The starting design was a helical minibinder of 94 residues, modelled against a MmcQ/YjbR family DNA-binding protein from Xanthomonadales.

Target sequence, possibly a single domain of the protein: MIRTHALSLDAVTEEPHHTYSSFRVRGKIFVTIPPEETHLHVFVGEEDREQALALYAAFVEKLFWGSKVLGLRVDLAKATPAVIKALVDKAYDTRVRKDAGPKRMRTPR

Starting binder sequence: EEEEEEEEEDEDELEAVIIMLMQAAQDDDIPPRELLRLIARMAAILRRKARRIRRGGASEEEIREYRAELRDFRNFLRENRERIREAIREARRQ

Backbone model:
């Protein structure tokens, strides 16, 4: 389900590593699946992250690297497919917004 | 304007490398060469950020963020030093 949904999004590729899968849009990772496939890592923006933590506290937690919060860690045993799809979509949108260059006014003249 | 574009590219690349290093820390089966490559990429990004800071104009927030990023990277290297030493040793046998 997750792989099929992620690959249905525009410009998405899957890059399997030795023991986990990553999904990228234009080379930027937005979702990873660790090898046990018990959890999902989604890399959303701060606003979407805080919303998901408030709404889905039972199965969503922050994903940390040292002092940084990178995104969300989702327990696949408890999350519904609809919530999973929504979070994947938000992570995709986060990458597309960054990559689309919303700062055209910063082009050198 | 060039500095802002370079900073944005470095932040995007930094995020990608951090994600890959985080996954590598959770998985002992990652190829040694890939681990070393990711470490080298992280070091290069941080060196570029350090050079921009030395040129001046960096805000206190940017400097504080850089220091935290450097600290987290050094902690990663310390926590994984045995894997890194073995990876270097293996790479030299080729």
């Amino acid at each position: 389900m997750i792989r099929t949904h992620a690959l249905s999004l525009d410009a998405v590729t899957e890059e399997p590593h030795h023991t986990y899968s990553s999904f990228r849009v234009r080379g930027k990772i937005f979702v990873t699946i660790p090898p046990e496939e018990t959890h999902l890592h989604v890399f959303v923006g701060e606003e979407d992250r805080e919303q998901a933590l408030a709404l889905y506290a039972a199965f969503v937690e922050k994903l940390f690297w040292g002092s940084k919060v990178l995104g969300l860690r989702v327990d696949l045993a408890k999350a519904t497919p609809a919530v999973i799809k929504a979070l994947v979509d938000k992570a995709y949108d986060t990458r597309v917004r960054k990559d689309a260059g919303p700062k055209r006014m910063r082009t050198p003249r | 304007e060039e500095e802002e574009e370079e900073e944005e590219e470095d932040e995007d690349e930094l995020e990608a490398v951090i994600i890959m290093l985080m996954q590598a820390a959770q998985d002992d089966d990652i190829p040694p060469r890939e681990l070393l490559r990711l470490i080298a990429r992280m070091a290069a990004i941080l060196r570029r950020k350090a050079r921009r800071i030395r040129r001046g104009g960096a805000s206190e927030e940017e400097i504080r963020e850089y220091r935290a990023e450097l600290r987290d990277f050094r902690n990663f290297l310390r926590e994984n030093r045995e894997r890194i030493r073995e990876a270097i040793r293996e790479a030299r046998r080729q």

The binder's first helix supplied much of the interface. Its I18, I19 and M22 lay against a hydrophobic surface formed by target I29, F43, L63, W65 and L70, and its Q23 touched target Y20. Binder D12 formed a salt bridge with target K28, as did binder E15 with target R95 and K98. From the other helices, binder M42, D72 and F76 gathered around target W65, while binder E65 and E69 paired with target K68.

All structures and binding effects here were computed, and none was checked by experiment. Mutations always refer to the binder, and each mutant was made from, and compared with, the best design so far.

## Mutant 1: position 72

D72->Q decreased predicted affinity. The aspartate had rested against target W65 and G66 and hydrogen-bonded to S67, including its backbone. The mutant could not be placed reliably, but a short, charged side chain may suit this target loop better than a longer, neutral amide.

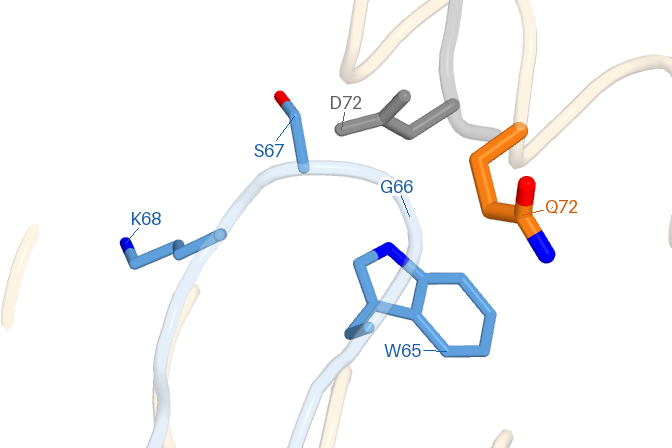
D72->Q beside target W65, G66, S67 and K68, with the old side chain in gray, the new one in orange and target residues in blue. In every panel, a dashed line is a polar contact in that particular model; the discussion ignores those that don't recur across predictions.

## Mutant 2: positions 8 and 76

With E8->D/F76->I, the design ranked lower, and its binding mode was uncertain. Binder E8 had made no lasting contact, whereas F76 had leaned on target W65. Losing that aromatic pairing is the likelier cause, although neither mutation was tried alone.

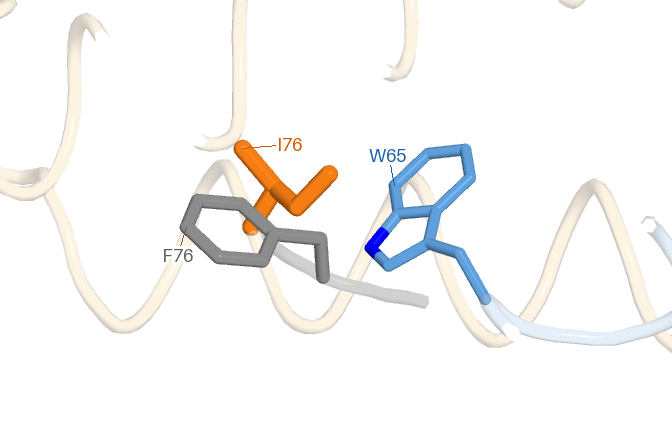
F76->I next to target W65.

## Mutant 3: positions 12 and 20

The modelled interaction got stronger with D12->N/M20->E. Binder M20 had only grazed target R24 and I29, but the glutamate formed a salt bridge with R24 and settled against I29. Binder residue 12 gave up its salt bridge to target K28 and met K98 instead. An acid facing the arginine plausibly helped, though its share cannot be separated from the asparagine's. Both mutations were kept.

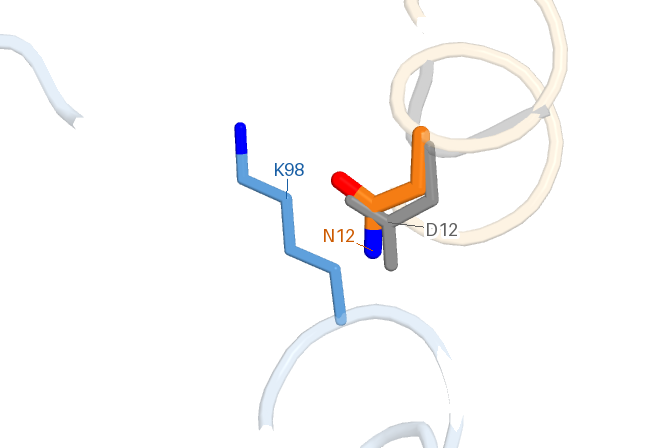
D12->N near target K98, with the old binder superimposed on the new pose.

## Mutant 4: position 1

E1->S ranked higher and was carried forward. Neither residue made a consistent contact with the target. Elsewhere, binder E5 reached target R104 and binder D27 lost touch with target Y20, but the contacts offer no clear explanation for the gain.

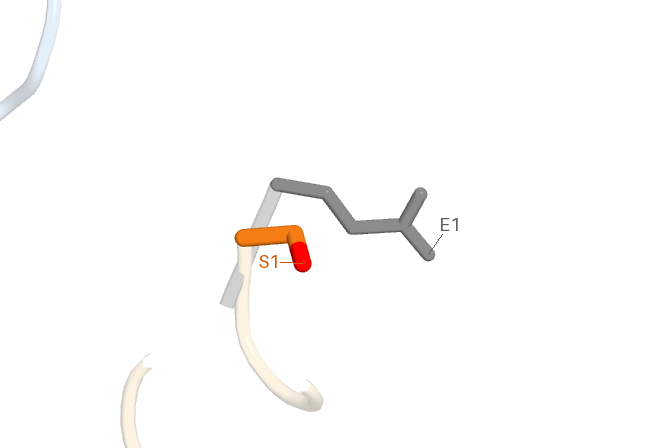
E1->S, with no target residue near enough to draw.

## Mutant 5: positions 9 and 20

After E9->K/E20->I, predicted affinity decreased sharply, and no dependable pose emerged. Isoleucine could not keep the salt bridge from binder E20 to target R24. Binder E9 had no regular partner, but reversing its charge may also have reduced attraction to this basic surface.

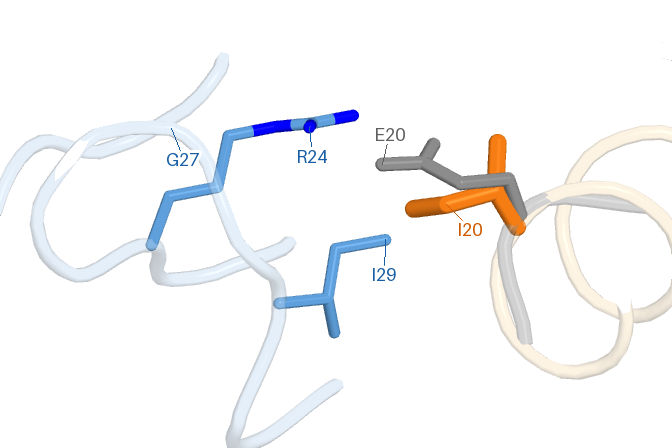
E20->I overlaid on the earlier design's pose, with target R24, G27 and I29.

## Mutant 6: positions 9 and 15

E9->Q/E15->D weakened the modelled interaction. Binder E15 had bridged to target R95 and K98, while the shorter aspartate paired with K68 and K98. Binder residue 9 stayed free of stable contacts. Reach toward R95 may therefore matter, though packing between binder E5 and target R104, and between binder E69 and target K68, was also lost.

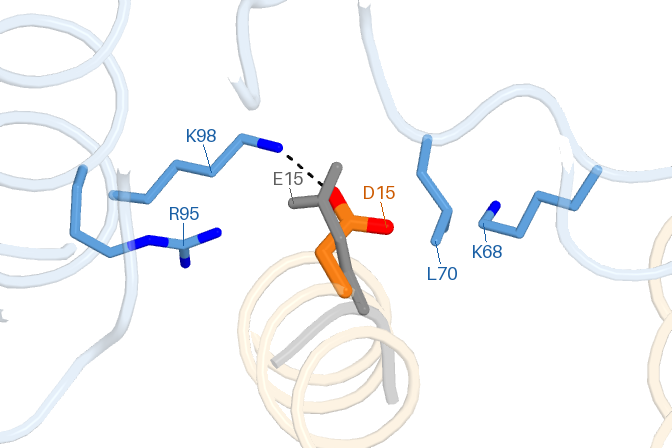
E15->D among target K68, L70, R95 and K98.

## Mutant 7: positions 18, 20 and 22

The I18->G/E20->L/M22->E mutant ranked far lower and could not be positioned with confidence. Glycine removed a side chain that had covered target W65, K68 and L70, and leucine removed the acid facing target R24. Glutamate put a charge where methionine had nestled among target F43, L63, W65 and L70. Any of these could have been costly.

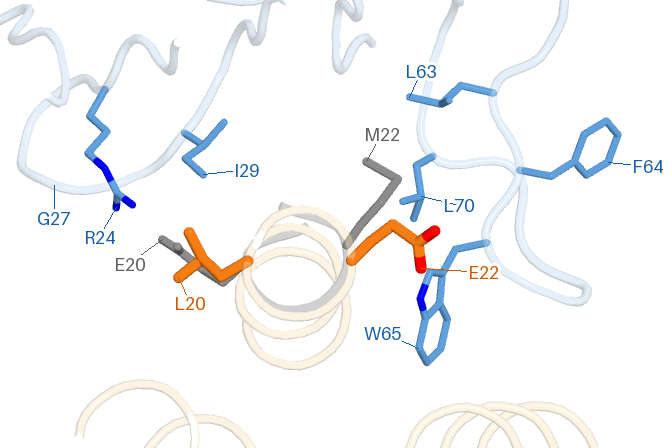
M22->E and E20->L placed on the earlier design's pose, with target R24, G27, I29, L63, F64, W65 and L70.

## Mutant 8: positions 18, 23 and 24

Predicted affinity increased with I18->K/Q23->Y/A24->V, and all three were retained. Binder Q23 had reached only target Y20. Tyrosine fitted against target H17, Y20, T32, H41 and F43 and hydrogen-bonded to T32 and H41, suggesting a site suited to a ring with a polar tip. The valine gained contact with target H18, and the lysine still lay along target W65 and L70. The pose also shifted, so no single mutation can take the credit.

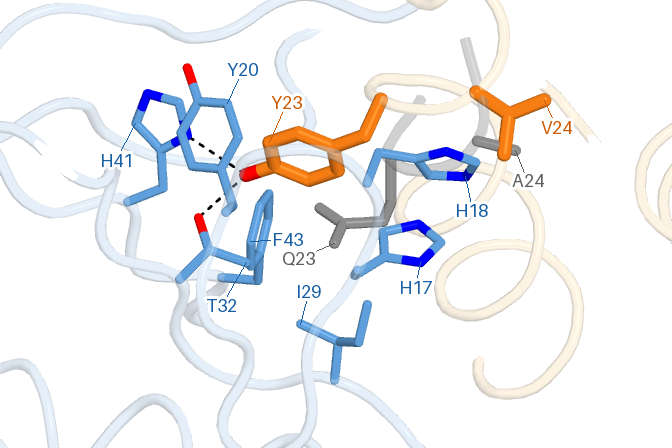
Q23->Y and A24->V with target H17, H18, Y20, I29, T32, H41 and F43.

## Mutant 9: positions 5, 13 and 27

E5->P/E13->Y/D27->S made the modelled interaction much weaker and left the pose in doubt. Binder E5 had touched target K103, E13 had paired with target K28, and D27 had hydrogen-bonded to target H18. Removing these acids probably cost polar contacts, and proline may have disturbed the first helix.

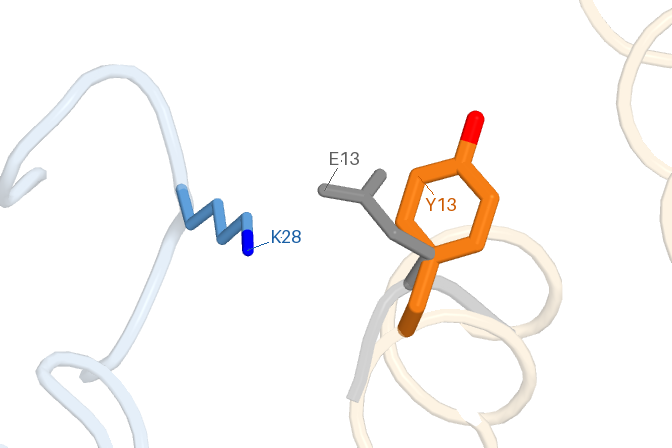
E13->Y near target K28, superimposed on the earlier design's pose.

## Mutant 10: positions 18, 20 and 23

A large decrease in predicted affinity followed K18->M/E20->P/Y23->I. With no trustworthy pose, the reasons must be inferred. Proline tends to break a helix, and it replaced a glutamate that had engaged target H17, R24 and I29. Isoleucine could not supply the tyrosine's hydrogen bonds to target T32 and H41. Methionine, facing target W65 and L70, seemed the mildest change.

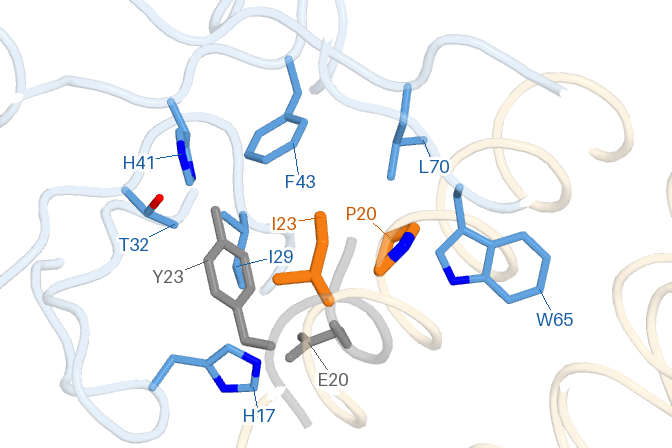
Y23->I and E20->P mapped onto the earlier design's pose, with target H17, I29, T32, H41, F43, W65 and L70.

## Mutant 11: positions 4, 9 and 23

E4->L/E9->D/Y23->I ranked much lower. Isoleucine still touched target H17 and Y20 but lost T32, H41 and F43, hydrogen bonds included. Shortening binder E9 broke its salt bridge with target R97, while binder residue 4 had no steady partner in either form. The missing tyrosine probably mattered most, although it was not isolated.

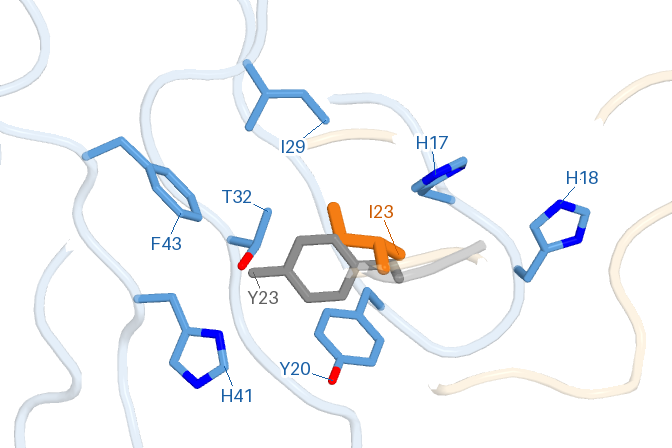
Y23->I with target H17, H18, Y20, I29, T32, H41 and F43.

## Mutant 12: positions 15, 23 and 76

With E15->D/Y23->W/F76->S, the modelled interaction got weaker. In a shifted pose, tryptophan met target H17, Y20, S21, S22 and I29 but missed T32 and H41, suggesting that aromatic bulk was no substitute for tyrosine's shape and hydroxyl. The aspartate paired with target K98 in place of R95, and serine still touched target W65, with less surface to offer.

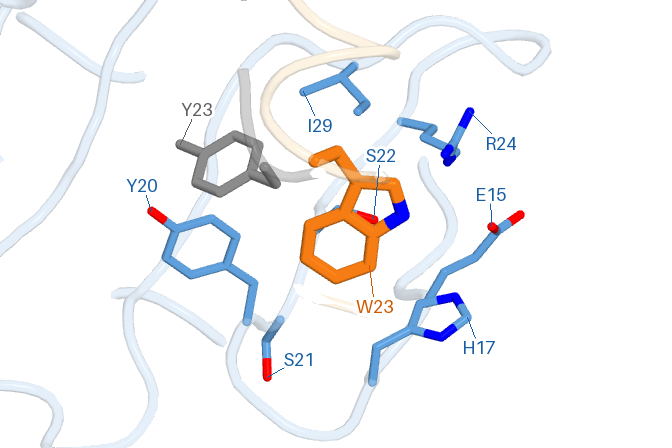
Y23->W with the target's E15, H17, Y20, S21, S22, R24 and I29.

## Mutant 13: positions 2 and 8

E2->Y/E8->D left predicted affinity about the same and was not adopted. Binder residue 2 made no regular contact before or after. Binder E8 had formed salt bridges with target R97 and R106, whereas aspartate only brushed R97, so those bridges may have contributed little.

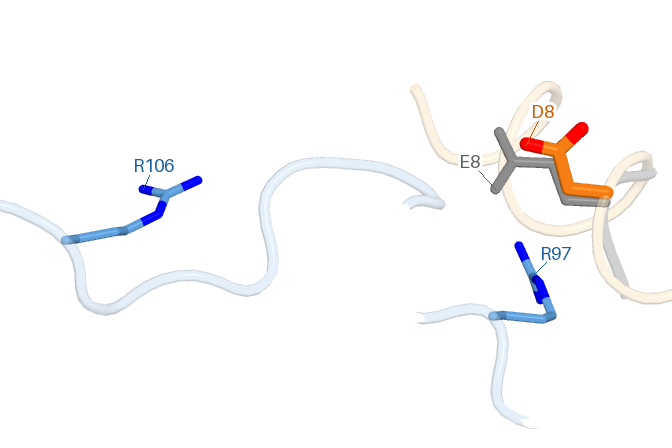
E8->D beside target R97 and R106.

## Mutant 14: positions 9, 15 and 76

The modelled interaction became far weaker with E9->R/E15->V/F76->S. Arginine lost the salt bridge to target R97, and valine scarcely reached target R95, the former partner of binder E15. Serine stayed against target W65, but the pose moved and binder E13 lost its bridge to target K28. Poorer charge matching is a plausible cause, perhaps compounded by the missing phenylalanine.

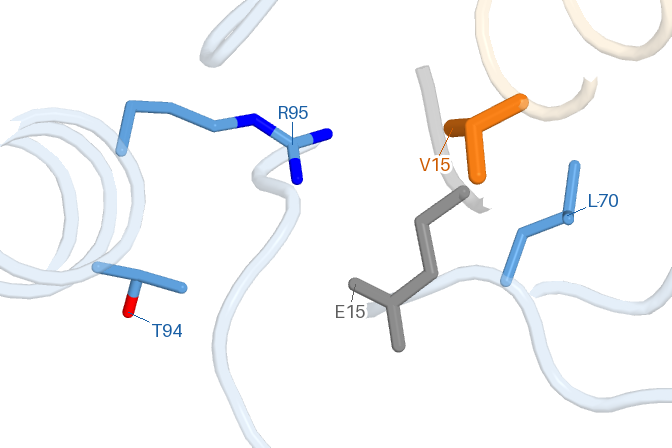
E15->V near target L70, T94 and R95.

## Mutant 15: position 69

E69->D ranked about level with the best design so far, which stayed in place. Both acids formed a salt bridge with target K68, whose flexible side chain presumably accommodated the difference in length.

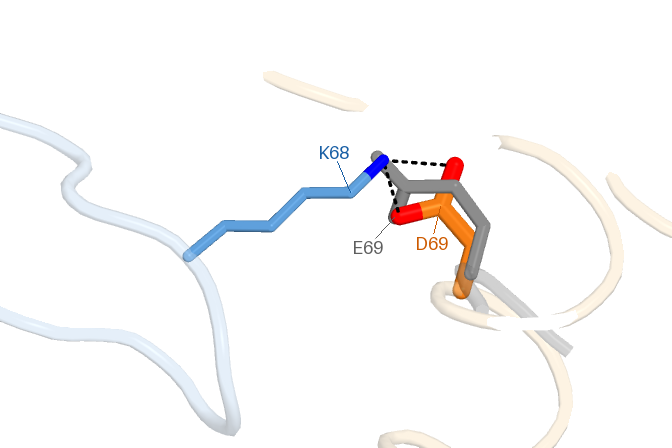
E69->D opposite target K68.

## Mutant 16: positions 16, 22 and 69

A16->E/M22->L/E69->D increased predicted affinity, and the set was carried forward. Where alanine had simply touched target K28, glutamate added a salt bridge, despite lying near the acidic target D99. Binder M22 had by then contacted only target F43, whereas leucine also reached L63 and W65. The aspartate kept the bridge to target K68 and had been neutral alone, so the gain probably came from one or both of the other mutations.

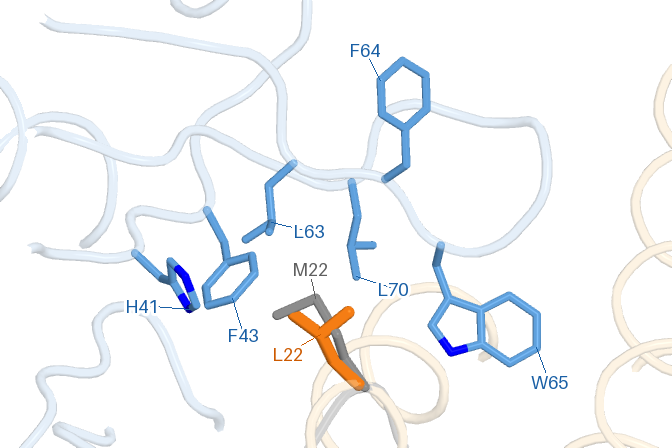
M22->L among target H41, F43, L63, F64, W65 and L70.

## Mutant 17: position 28

The modelled interaction was essentially unchanged by D28->P, which was not kept. Neither residue engaged the target consistently, and this binder loop apparently tolerated proline's restricted backbone.

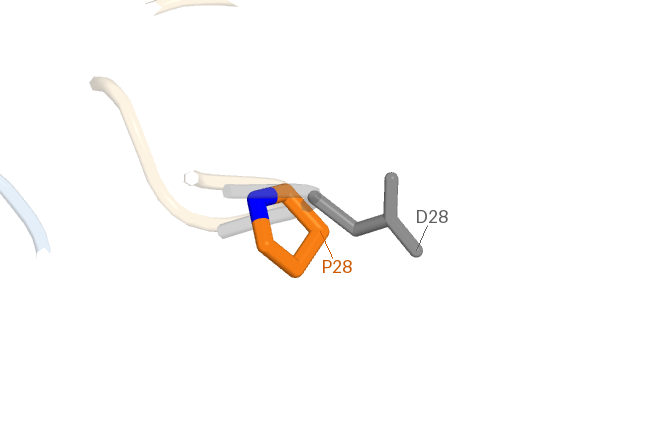
D28->P, with no target residue within drawing distance.

## Mutant 18: positions 15, 16 and 19

With E15->Y/E16->N/I19->V, predicted affinity decreased steeply. Tyrosine lay against target F43, L70 and R95 and hydrogen-bonded to R95, asparagine bonded to the backbone of target G27 and I29, and valine kept isoleucine's partners. However, the replaced glutamates' salt bridges to target K28, R95 and K98 were gone, the pose shifted, and binder L22 left target F43. The new neutral contacts apparently could not make up for those losses.

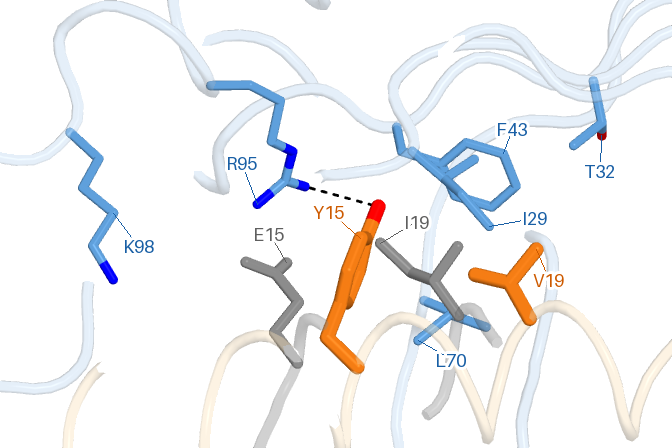
I19->V and E15->Y with target I29, T32, F43, L70, R95 and K98.

## The resulting design and the target's preferences

Mutant 16 was the best overall, ranking far higher than the start, with a confidently predicted interface. It carried E1->S/D12->N/A16->E/I18->K/M20->E/M22->L/Q23->Y/A24->V/E69->D.

Final binder sequence: SEEEEEEEEDENELEEVKIELLYVAQDDDIPPRELLRLIARMAAILRRKARRIRRGGASEEEIREYRADLRDFRNFLRENRERIREAIREARRQ

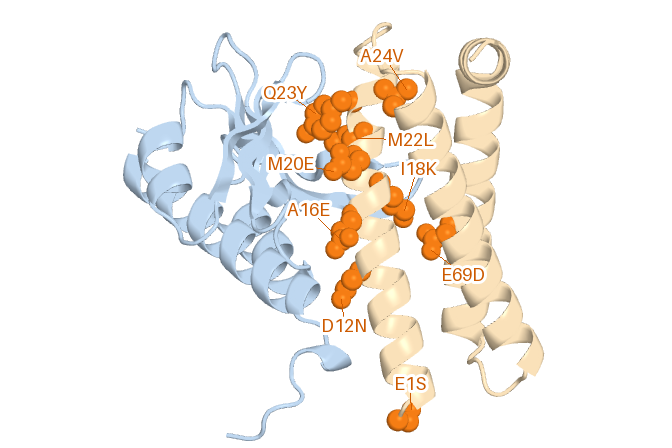
The whole final complex, with the target in pale blue, the binder in pale orange and side chains that differ from the start as orange spheres.

The predictions favor a first helix with a hydrophobic center and acidic flanks, though most of the evidence came from combined mutations. Binder I19 and L22 provided aliphatic cover for target I29, F43, L63, W65 and L70, helped by the long side chain of binder K18. Tyrosine suited binder position 23, where it hydrogen-bonded to target T32 and H41. Glutamates suited binder position 15, facing target R95 and K98, position 16, facing target K28, and position 20, facing target R24.

On the binder's third helix, the models favor aspartate at 72 for the loop around target S67, phenylalanine at 76 against target W65, and either acid at 69 for target K68. They argue against removing the acids at binder positions 15, 16 and 20, shortening binder E15, placing a positive charge at 9, or exchanging binder Y23 for isoleucine or tryptophan. Proline or glycine within the first helix and a charge at binder position 22 appeared only in mutants that ranked far lower, and are probably best avoided.